User: The target is the UPF0102 protein DFR27_1270 from Umboniibacter.

Target sequence: MAKNSVALGAAYEALVVRYLIANGLAIIATNYRCRFGEIDIIASSPDSLIFIEVKYRTANTFGLPEDYLTAAKQRKLIKAAHHFLCENREYQNQPLRFDVIANKNSEIIWIKNAIDCESSWI

Starting nanobody, numbered sequentially along its chain: QVQLVESGGGLVQVGGSLRLSCVVSGSDFSDSDVGWYRQAPGKRREMVADITSSGIRAYAGSVKGRFTISRDNAKKTSYLQMNNVKPEDTGVYYCRLDDGDAYWGQGTQVTVSS

Predicted complex (target, then binder):
Amino acid sequence: MAKNSVALGAAYEALVVRYLIANGLAIIATNYRCRFGEIDIIASSPDSLIFIEVKYRTANTFGLPEDYLTAAKQRKLIKAAHHFLCENREYQNQPLRFDVIANKNSEIIWIKNAIDCESSWI
Amino acid sequence: QVQLVESGGGLVQVGGSLRLSCVVSGSDFSDSDVGWYRQAPGKRREMVADITSSGIRAYAGSVKGRFTISRDNAKKTSYLQMNNVKPEDTGVYYCRLDDGDAYWGQGTQVTVSS
Repeated sequence: MAKNSVALGAAYEALVVRYLIANGLAIIATNYRCRFGEIDIIASSPDSLIFIEVKYRTANTFGLPEDYLTAAKQRKLIKAAHHFLCENREYQNQPLRFDVIANKNSEIIWIKNAIDCESSWI
Repeated sequence: QVQLVESGGGLVQVGGSLRLSCVVSGSDFSDSDVGWYRQAPGKRREMVADITSSGIRAYAGSVKGRFTISRDNAKKTSYLQMNNVKPEDTGVYYCRLDDGDAYWGQGTQVTVSS
């Protein structure tokens, strides 16, 4: 049976999780939801708490980093991340980072620091 | 029953090439994800490369640009092409199939000599 678009998205997110682990991250949560928005993956490295947006595209679209995350989406992610920190105080003193995982030419690409979050933390 | 049989391992010189094969039986291979993992002595098993049923590929950073994963659904086979091998690529290479449940092969040894 051919997979539908929902099944393809779930399989892609599972691949992304395996990829992130293979590249040294510990997965804290997937599909985190709160009243401010959703975060696809929350992970940690020794140095950072990382909030990750996963983008799956069926066409090979190439563009600038802002093509993956609109300003409105960025604001929602930042608010959801703050809410996560309110509920998970053990992470409040870690440096924070927002990344995008996307696909290009049928291959995963990892866009680190997709949002400048330092100006937003005051 | 699902069976995974790896082959193609052996001794290879630094900078050389080797191709691993994983033949799968007892499953609907075309709807499954397939991957390659490796384990060096004293280390945990780590992902090397993965390819989804739709053809999306992922590589560990240590092998990107040197290794290529592929699949042939008609032959129910996955390949790992290893180019420009390094001593740190030495280990047992395992095929993994994921159809909602994970299945592992017995592994094939790759040894990189200087």

Reply: All structures and binding outcomes discussed here are computed predictions, not measurements.

User: The first edit is D98->Y, in the binder's CDR3. The starting design has no reliable pose, so D98 has no contacts to assign. Is this variant a poorer binder than the start?

Reply: No, it is predicted to be a better binder. Y98 rests against target R18. An aromatic ring offers a broad face to an arginine side chain, which may help the binder settle on this helix. The edit is carried forward.

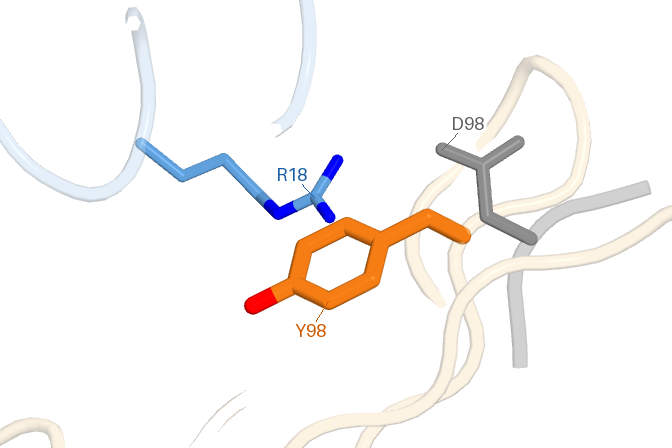
D98->Y beside target R18, with the old side chain in gray, the new one in orange and target residues in blue. Throughout, dashed lines are the polar contacts of just the one model drawn; only those that persist from model to model count as bonds in the text.

User: In the binder's CDR2, S53 only grazes target K3. If the S53->A variant were made, would it lose grip?

Reply: No, its predicted grip stays about the same. A53 makes no lasting contact with the target, so the serine hydroxyl probably contributes little. S53 stays.

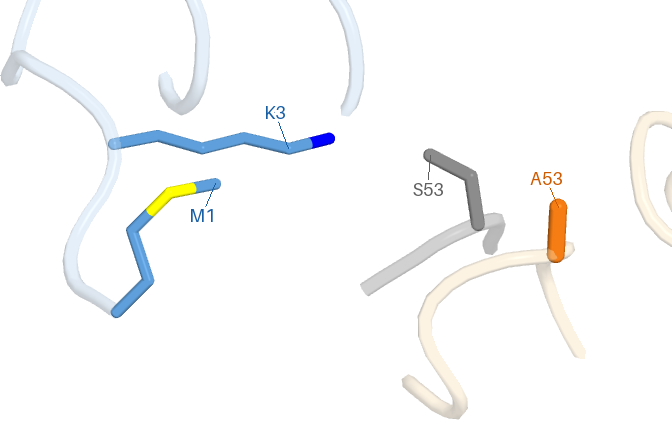
S53->A, shown with target M1 and K3.

User: Binder Y59, also in CDR2, lies against target E107. Assess whether Y59->W damages binding.

Reply: It does; predicted binding suffers. The variant has no dependable pose, so there are no new contacts to read. Tryptophan's double ring may be too bulky for this spot. Y59 stays.

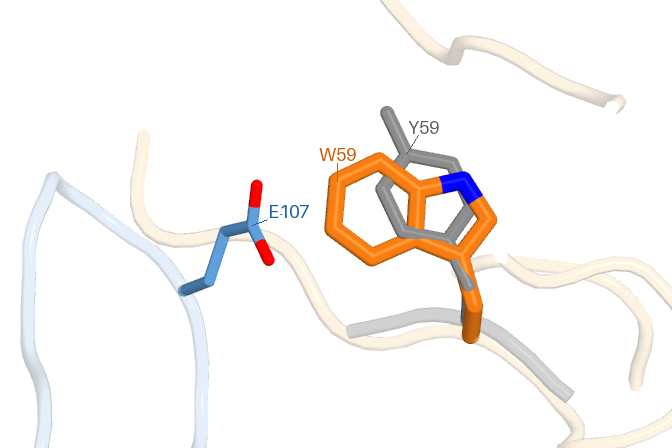
Y59->W, shown with target E107.

User: Binder T52 in CDR2 touches target L15, and binder Y98 touches target R18. Is the effect of T52->I/Y98->F on affinity enhancing, neutral or detrimental?

Reply: Enhancing, by a large predicted margin. I52 reaches target Y12 as well as L15, while F98 still lies on target R18 without the hydroxyl. Isoleucine plausibly suits that hydrophobic helix face better than polar threonine, though this variant alone cannot divide the credit. Both edits enter the best design so far.

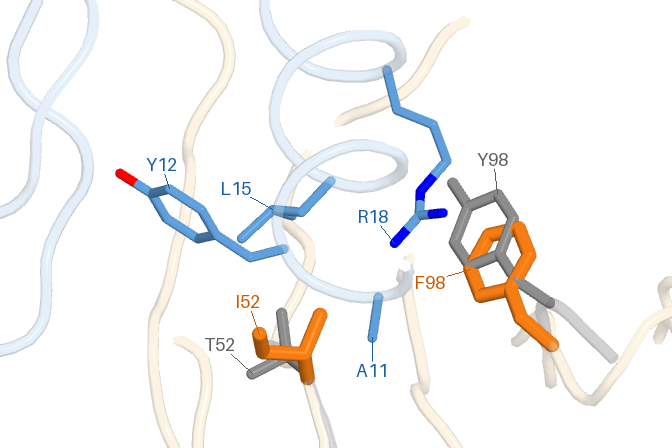
T52->I/Y98->F, shown with target A11, Y12, L15 and R18.

User: With binder I52 against target Y12 and L15, what's the binding outcome of I52->T, leaving F98 in place?

Reply: A large predicted reduction. T52 touches only target L15, and binder I56 also loses its contacts with target N103 and I108. This reversal isolates position 52: isoleucine appears both to cover the helix and to help seat the rest of CDR2 against the target's strands. I52 stays.

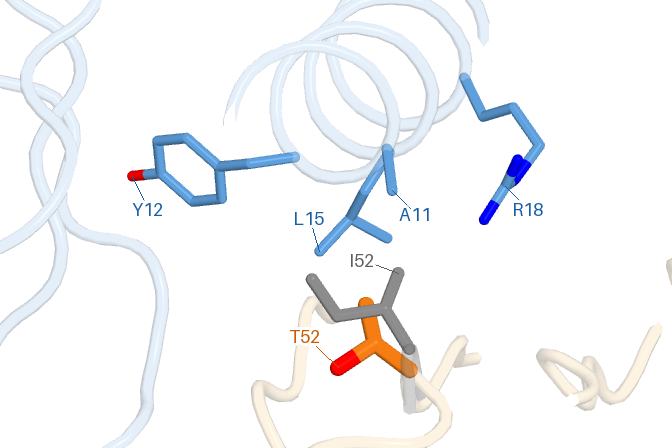
I52->T, shown with target A11, Y12, L15 and R18.

User: Binder D50 in CDR2 touches target L15 and forms a salt bridge with target R18. Is D50->S an improvement over the best design so far?

Reply: Yes, a predicted improvement. S50 hydrogen-bonds to target R18, and binder I52 gains contact with target A11. Burying a carboxylate next to a leucine may cost more than the salt bridge repays, whereas a small, neutral serine could let the surfaces close while still engaging the arginine. S50 is carried forward.

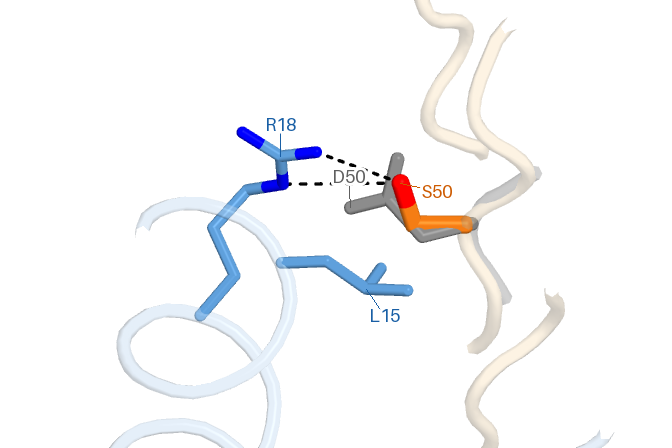
D50->S, shown with target L15 and R18.

User: Binder D31 in CDR1 has no consistent contact with the target. Is the D31->E variant a poorer binder than the best design so far?

Reply: No, it is predicted to be an equivalent binder. E31 finds no stable partner either, probably because it sits outside the main interface. D31 stays.

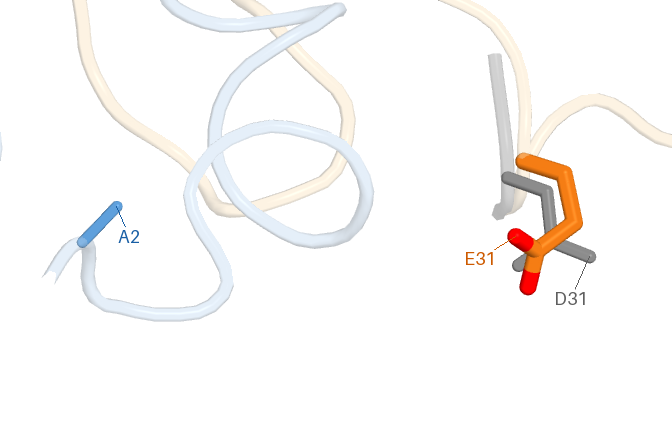
D31->E, shown with target A2.

User: Binder R57 in CDR2 hydrogen-bonds to the backbone of target N105, pairs backbone to backbone with target S106 and I108, and leans on S106. Would R57->M loosen the grip?

Reply: No, the modelled grip is about the same. M57 loses the bond to target N105 but keeps the other contacts. This position seems to work mainly through its backbone, which methionine supplies equally well. R57 stays.

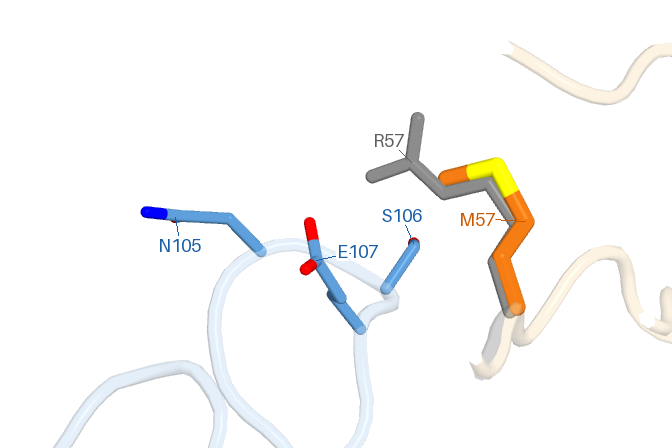
R57->M, shown with target N105, S106 and E107.

User: Binder S50 hydrogen-bonds to target R18, while binder Y59 touches target E107 and bonds through its backbone to target N23. Assess whether S50->Y/Y59->R damages binding.

Reply: It does; predicted binding suffers greatly. Y50 meets target A22, and R59 forms a salt bridge with target E107. Meanwhile binder F98 leaves target R18, binder K64 loses its salt bridge to E107, and binder R57 loses its bond to target N105. A bulky residue at 50 may displace the binder, but neither edit can be blamed alone. Both are dropped.

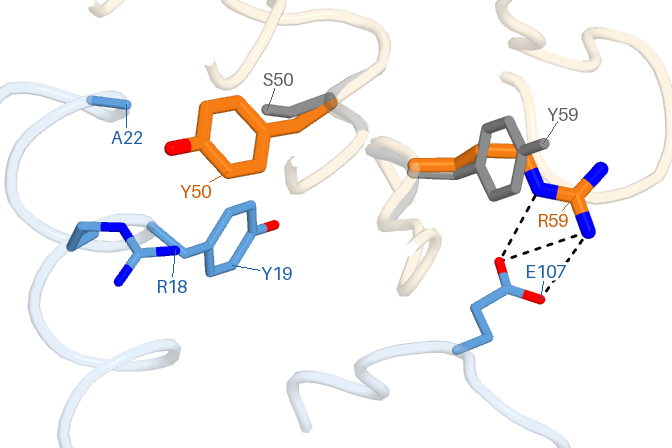
S50->Y/Y59->R with target R18, Y19, A22 and E107, the old binder laid onto the new pose.

User: Binder S50 still has its hydrogen bond to target R18. How would you classify S50->T: enhancing, neutral or detrimental?

Reply: Detrimental, according to the prediction. T50 touches target L15 but lacks the bond to R18. Threonine also has a hydroxyl, yet its extra methyl may keep that group from pointing the same way in a tight space. S50 stays.

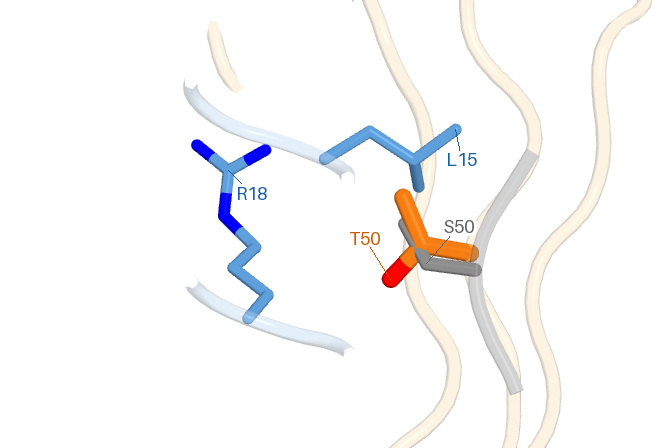
S50->T, shown with target L15 and R18.

User: What's the binding outcome of S50->R, replacing that same partner of target R18?

Reply: A large predicted reduction, and the binder no longer has a well-defined placement. A long, positive side chain would probably crowd the helix and repel target R18. The edit is dropped.

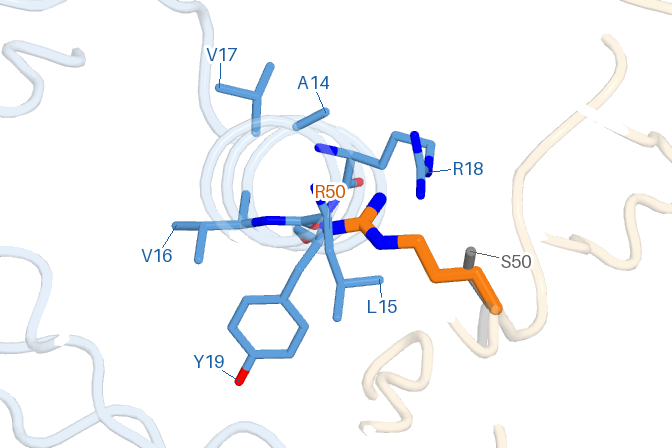
S50->R laid onto the earlier design's pose, with target residues A14 through Y19.

User: Binder D33 in CDR1 brushes target A11 and R18, and binder A58 in CDR2 nestles among target L15, Y19 and I108. Does D33->F/A58->L improve on the best design so far?

Reply: No, it is predicted to be a large step backward, with no trustworthy pose. Leucine may overfill the space that alanine occupies, but the new ring at 33 could also be responsible. Neither edit is kept.

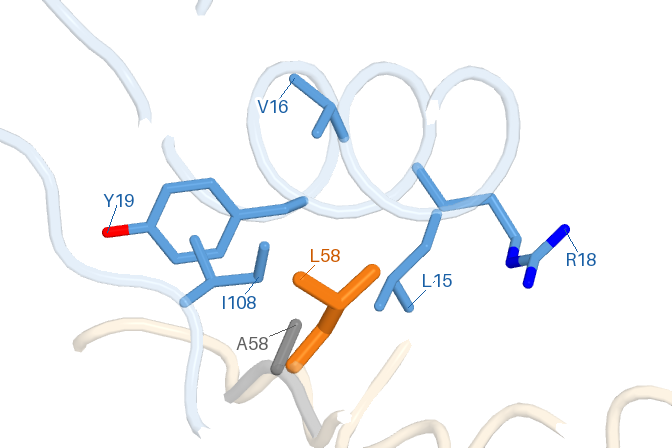
A58->L with target L15, V16, R18, Y19 and I108, the variant laid onto the earlier design's pose.

User: Binder S53 now just skims target L8. Is the S53->H variant a poorer binder?

Reply: No, it is modelled as an equivalent binder. H53 makes only glancing contact with target V6, L8 and A11, which suggests a roomy position at the rim of the interface. S53 stays.

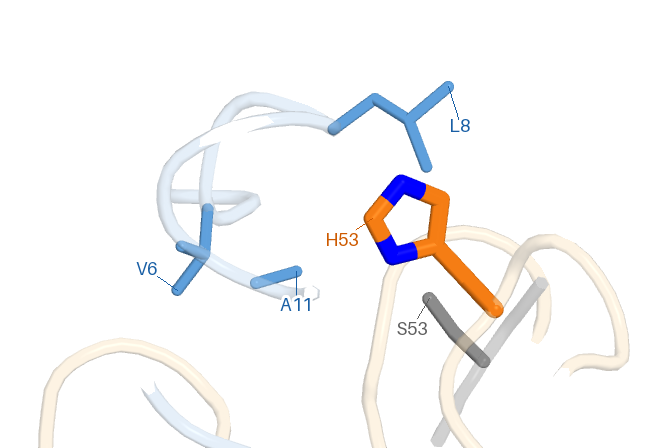
S53->H, shown with target V6, L8 and A11.

User: Binder Y59 rests on target E107, with its backbone bonded to target N23. Would the Y59->F variant lose grip?

Reply: No, its grip is expected to stay about the same. F59 preserves both interactions, so the tyrosine hydroxyl looks dispensable. The best design so far keeps Y59.

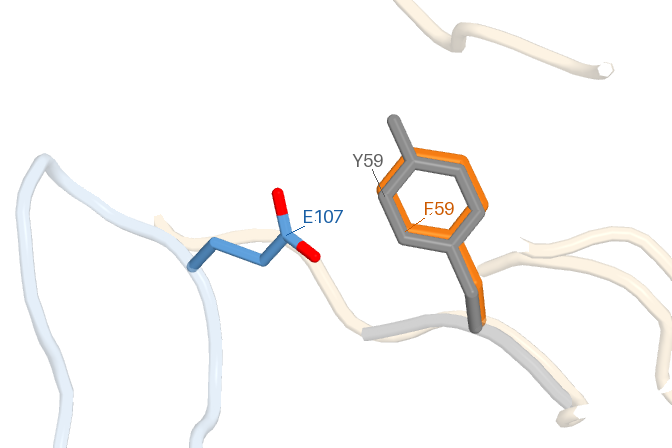
Y59->F, shown with target E107.

User: Binder S50 bonds to target R18, and binder R57 to the backbone of target N105, S106 and I108. Assess whether S50->D/R57->T damages binding.

Reply: It does; computed binding suffers. D50 regains target L15 and the salt bridge with R18. T57 keeps the backbone pairing and bonds to the backbone of target S106 in place of N105. Binder D31 picks up target K3, but binder framework residue M47 loses target R18. The decline fits the earlier preference for serine over aspartate at 50, although T57 may contribute. Both edits are dropped.

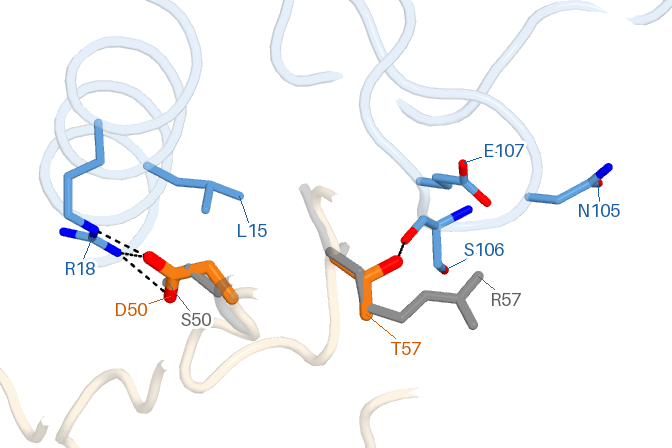
S50->D/R57->T, shown with target L15, R18, N105, S106 and E107.

User: Given binder S53's faint contact with target L8, is S53->Y enhancing, neutral or detrimental?

Reply: Neutral for predicted affinity. Y53 lies against target K3, L8 and A11 and hydrogen-bonds to the L8 backbone, while binder D31 also gains target K3. These added contacts do not explain the unchanged outcome. S53 stays.

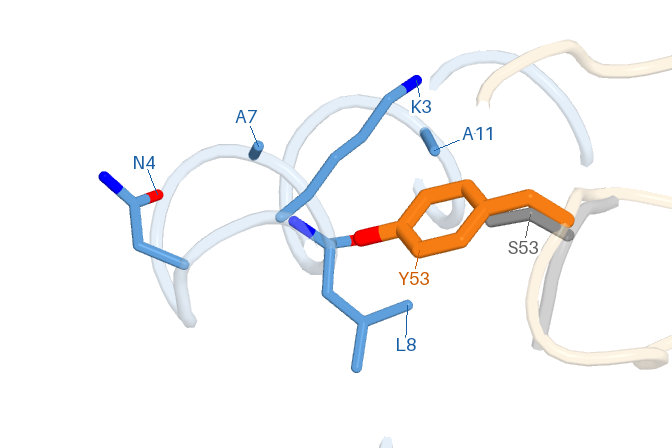
S53->Y, shown with target K3, N4, A7, L8 and A11.

User: Binder I52 sits against target A11, Y12 and L15. What's the binding outcome of I52->R?

Reply: A large predicted reduction, with no settled pose. Burying a charge on this hydrophobic patch is probably costly, and arginine's length may add to the difficulty. I52 stays.

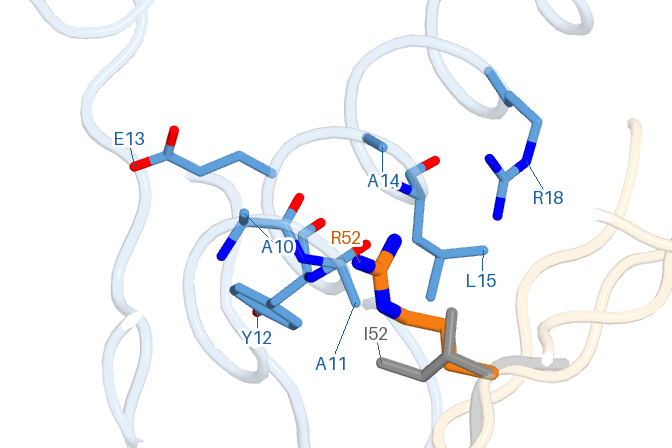
I52->R laid onto the earlier design's pose, with target residues including A11, Y12, L15 and R18.

User: On that same patch of target A11, Y12 and L15, does I52->L improve on the best design so far?

Reply: No, it is predicted to be on par. L52 touches the same residues. Taken with threonine and arginine, this suggests that a hydrophobic side chain of this size matters more than its exact branching. I52 stays.

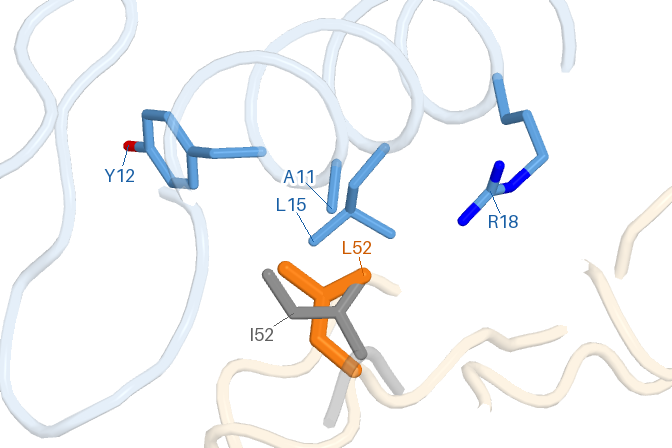
I52->L, shown with target A11, Y12, L15 and R18.

User: Binder Y59 contacts target E107 and, through its backbone, N23. Is the Y59->H variant a poorer binder?

Reply: No, the prediction is an equivalent binder. H59 hydrogen-bonds to target E107 in place of the tyrosine's contacts. Binder R57 gives up target N105 and forms a salt bridge with E107, while binder K64 loses its own. The gains and losses may roughly cancel. Y59 stays.

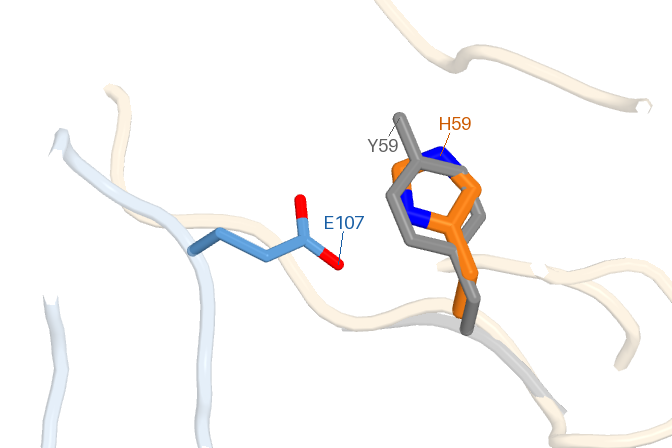
Y59->H, shown with target E107.

User: Which design is best overall?

Reply: The one carrying D50->S/T52->I/D98->F. It is predicted to bind far better than the start, and its interface is modelled with confidence.

Final sequence: QVQLVESGGGLVQVGGSLRLSCVVSGSDFSDSDVGWYRQAPGKRREMVASIISSGIRAYAGSVKGRFTISRDNAKKTSYLQMNNVKPEDTGVYYCRLFDGDAYWGQGTQVTVSS

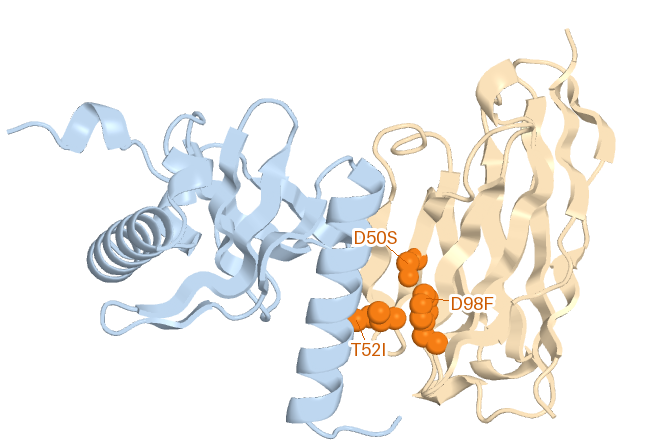
The whole final complex, with the target in pale blue, the binder in pale orange and side chains that differ from the start as orange spheres.

User: What does this target want from a binder?

Reply: The predictions favor an interface carried mostly by CDR2. Binder position 52 does best with isoleucine or leucine against target A11, Y12 and L15. Target R18 is best served by a small, neutral serine at binder position 50 and an aromatic ring at 98. Binder I56, A58 and M47 add hydrophobic contacts, though none is edited alone.

Binder position 57 pairs its backbone with target S106 and I108 and accepts arginine or methionine. Binder position 59 accepts tyrosine, phenylalanine or histidine beside target E107. The edits at binder positions 31 and 53 make little predicted difference, even when they add contacts.

The predictions disfavor threonine or arginine at binder position 52, larger or charged replacements for serine at 50, and tryptophan at 59. They also argue against S50->Y/Y59->R and D33->F/A58->L, judged only as pairs.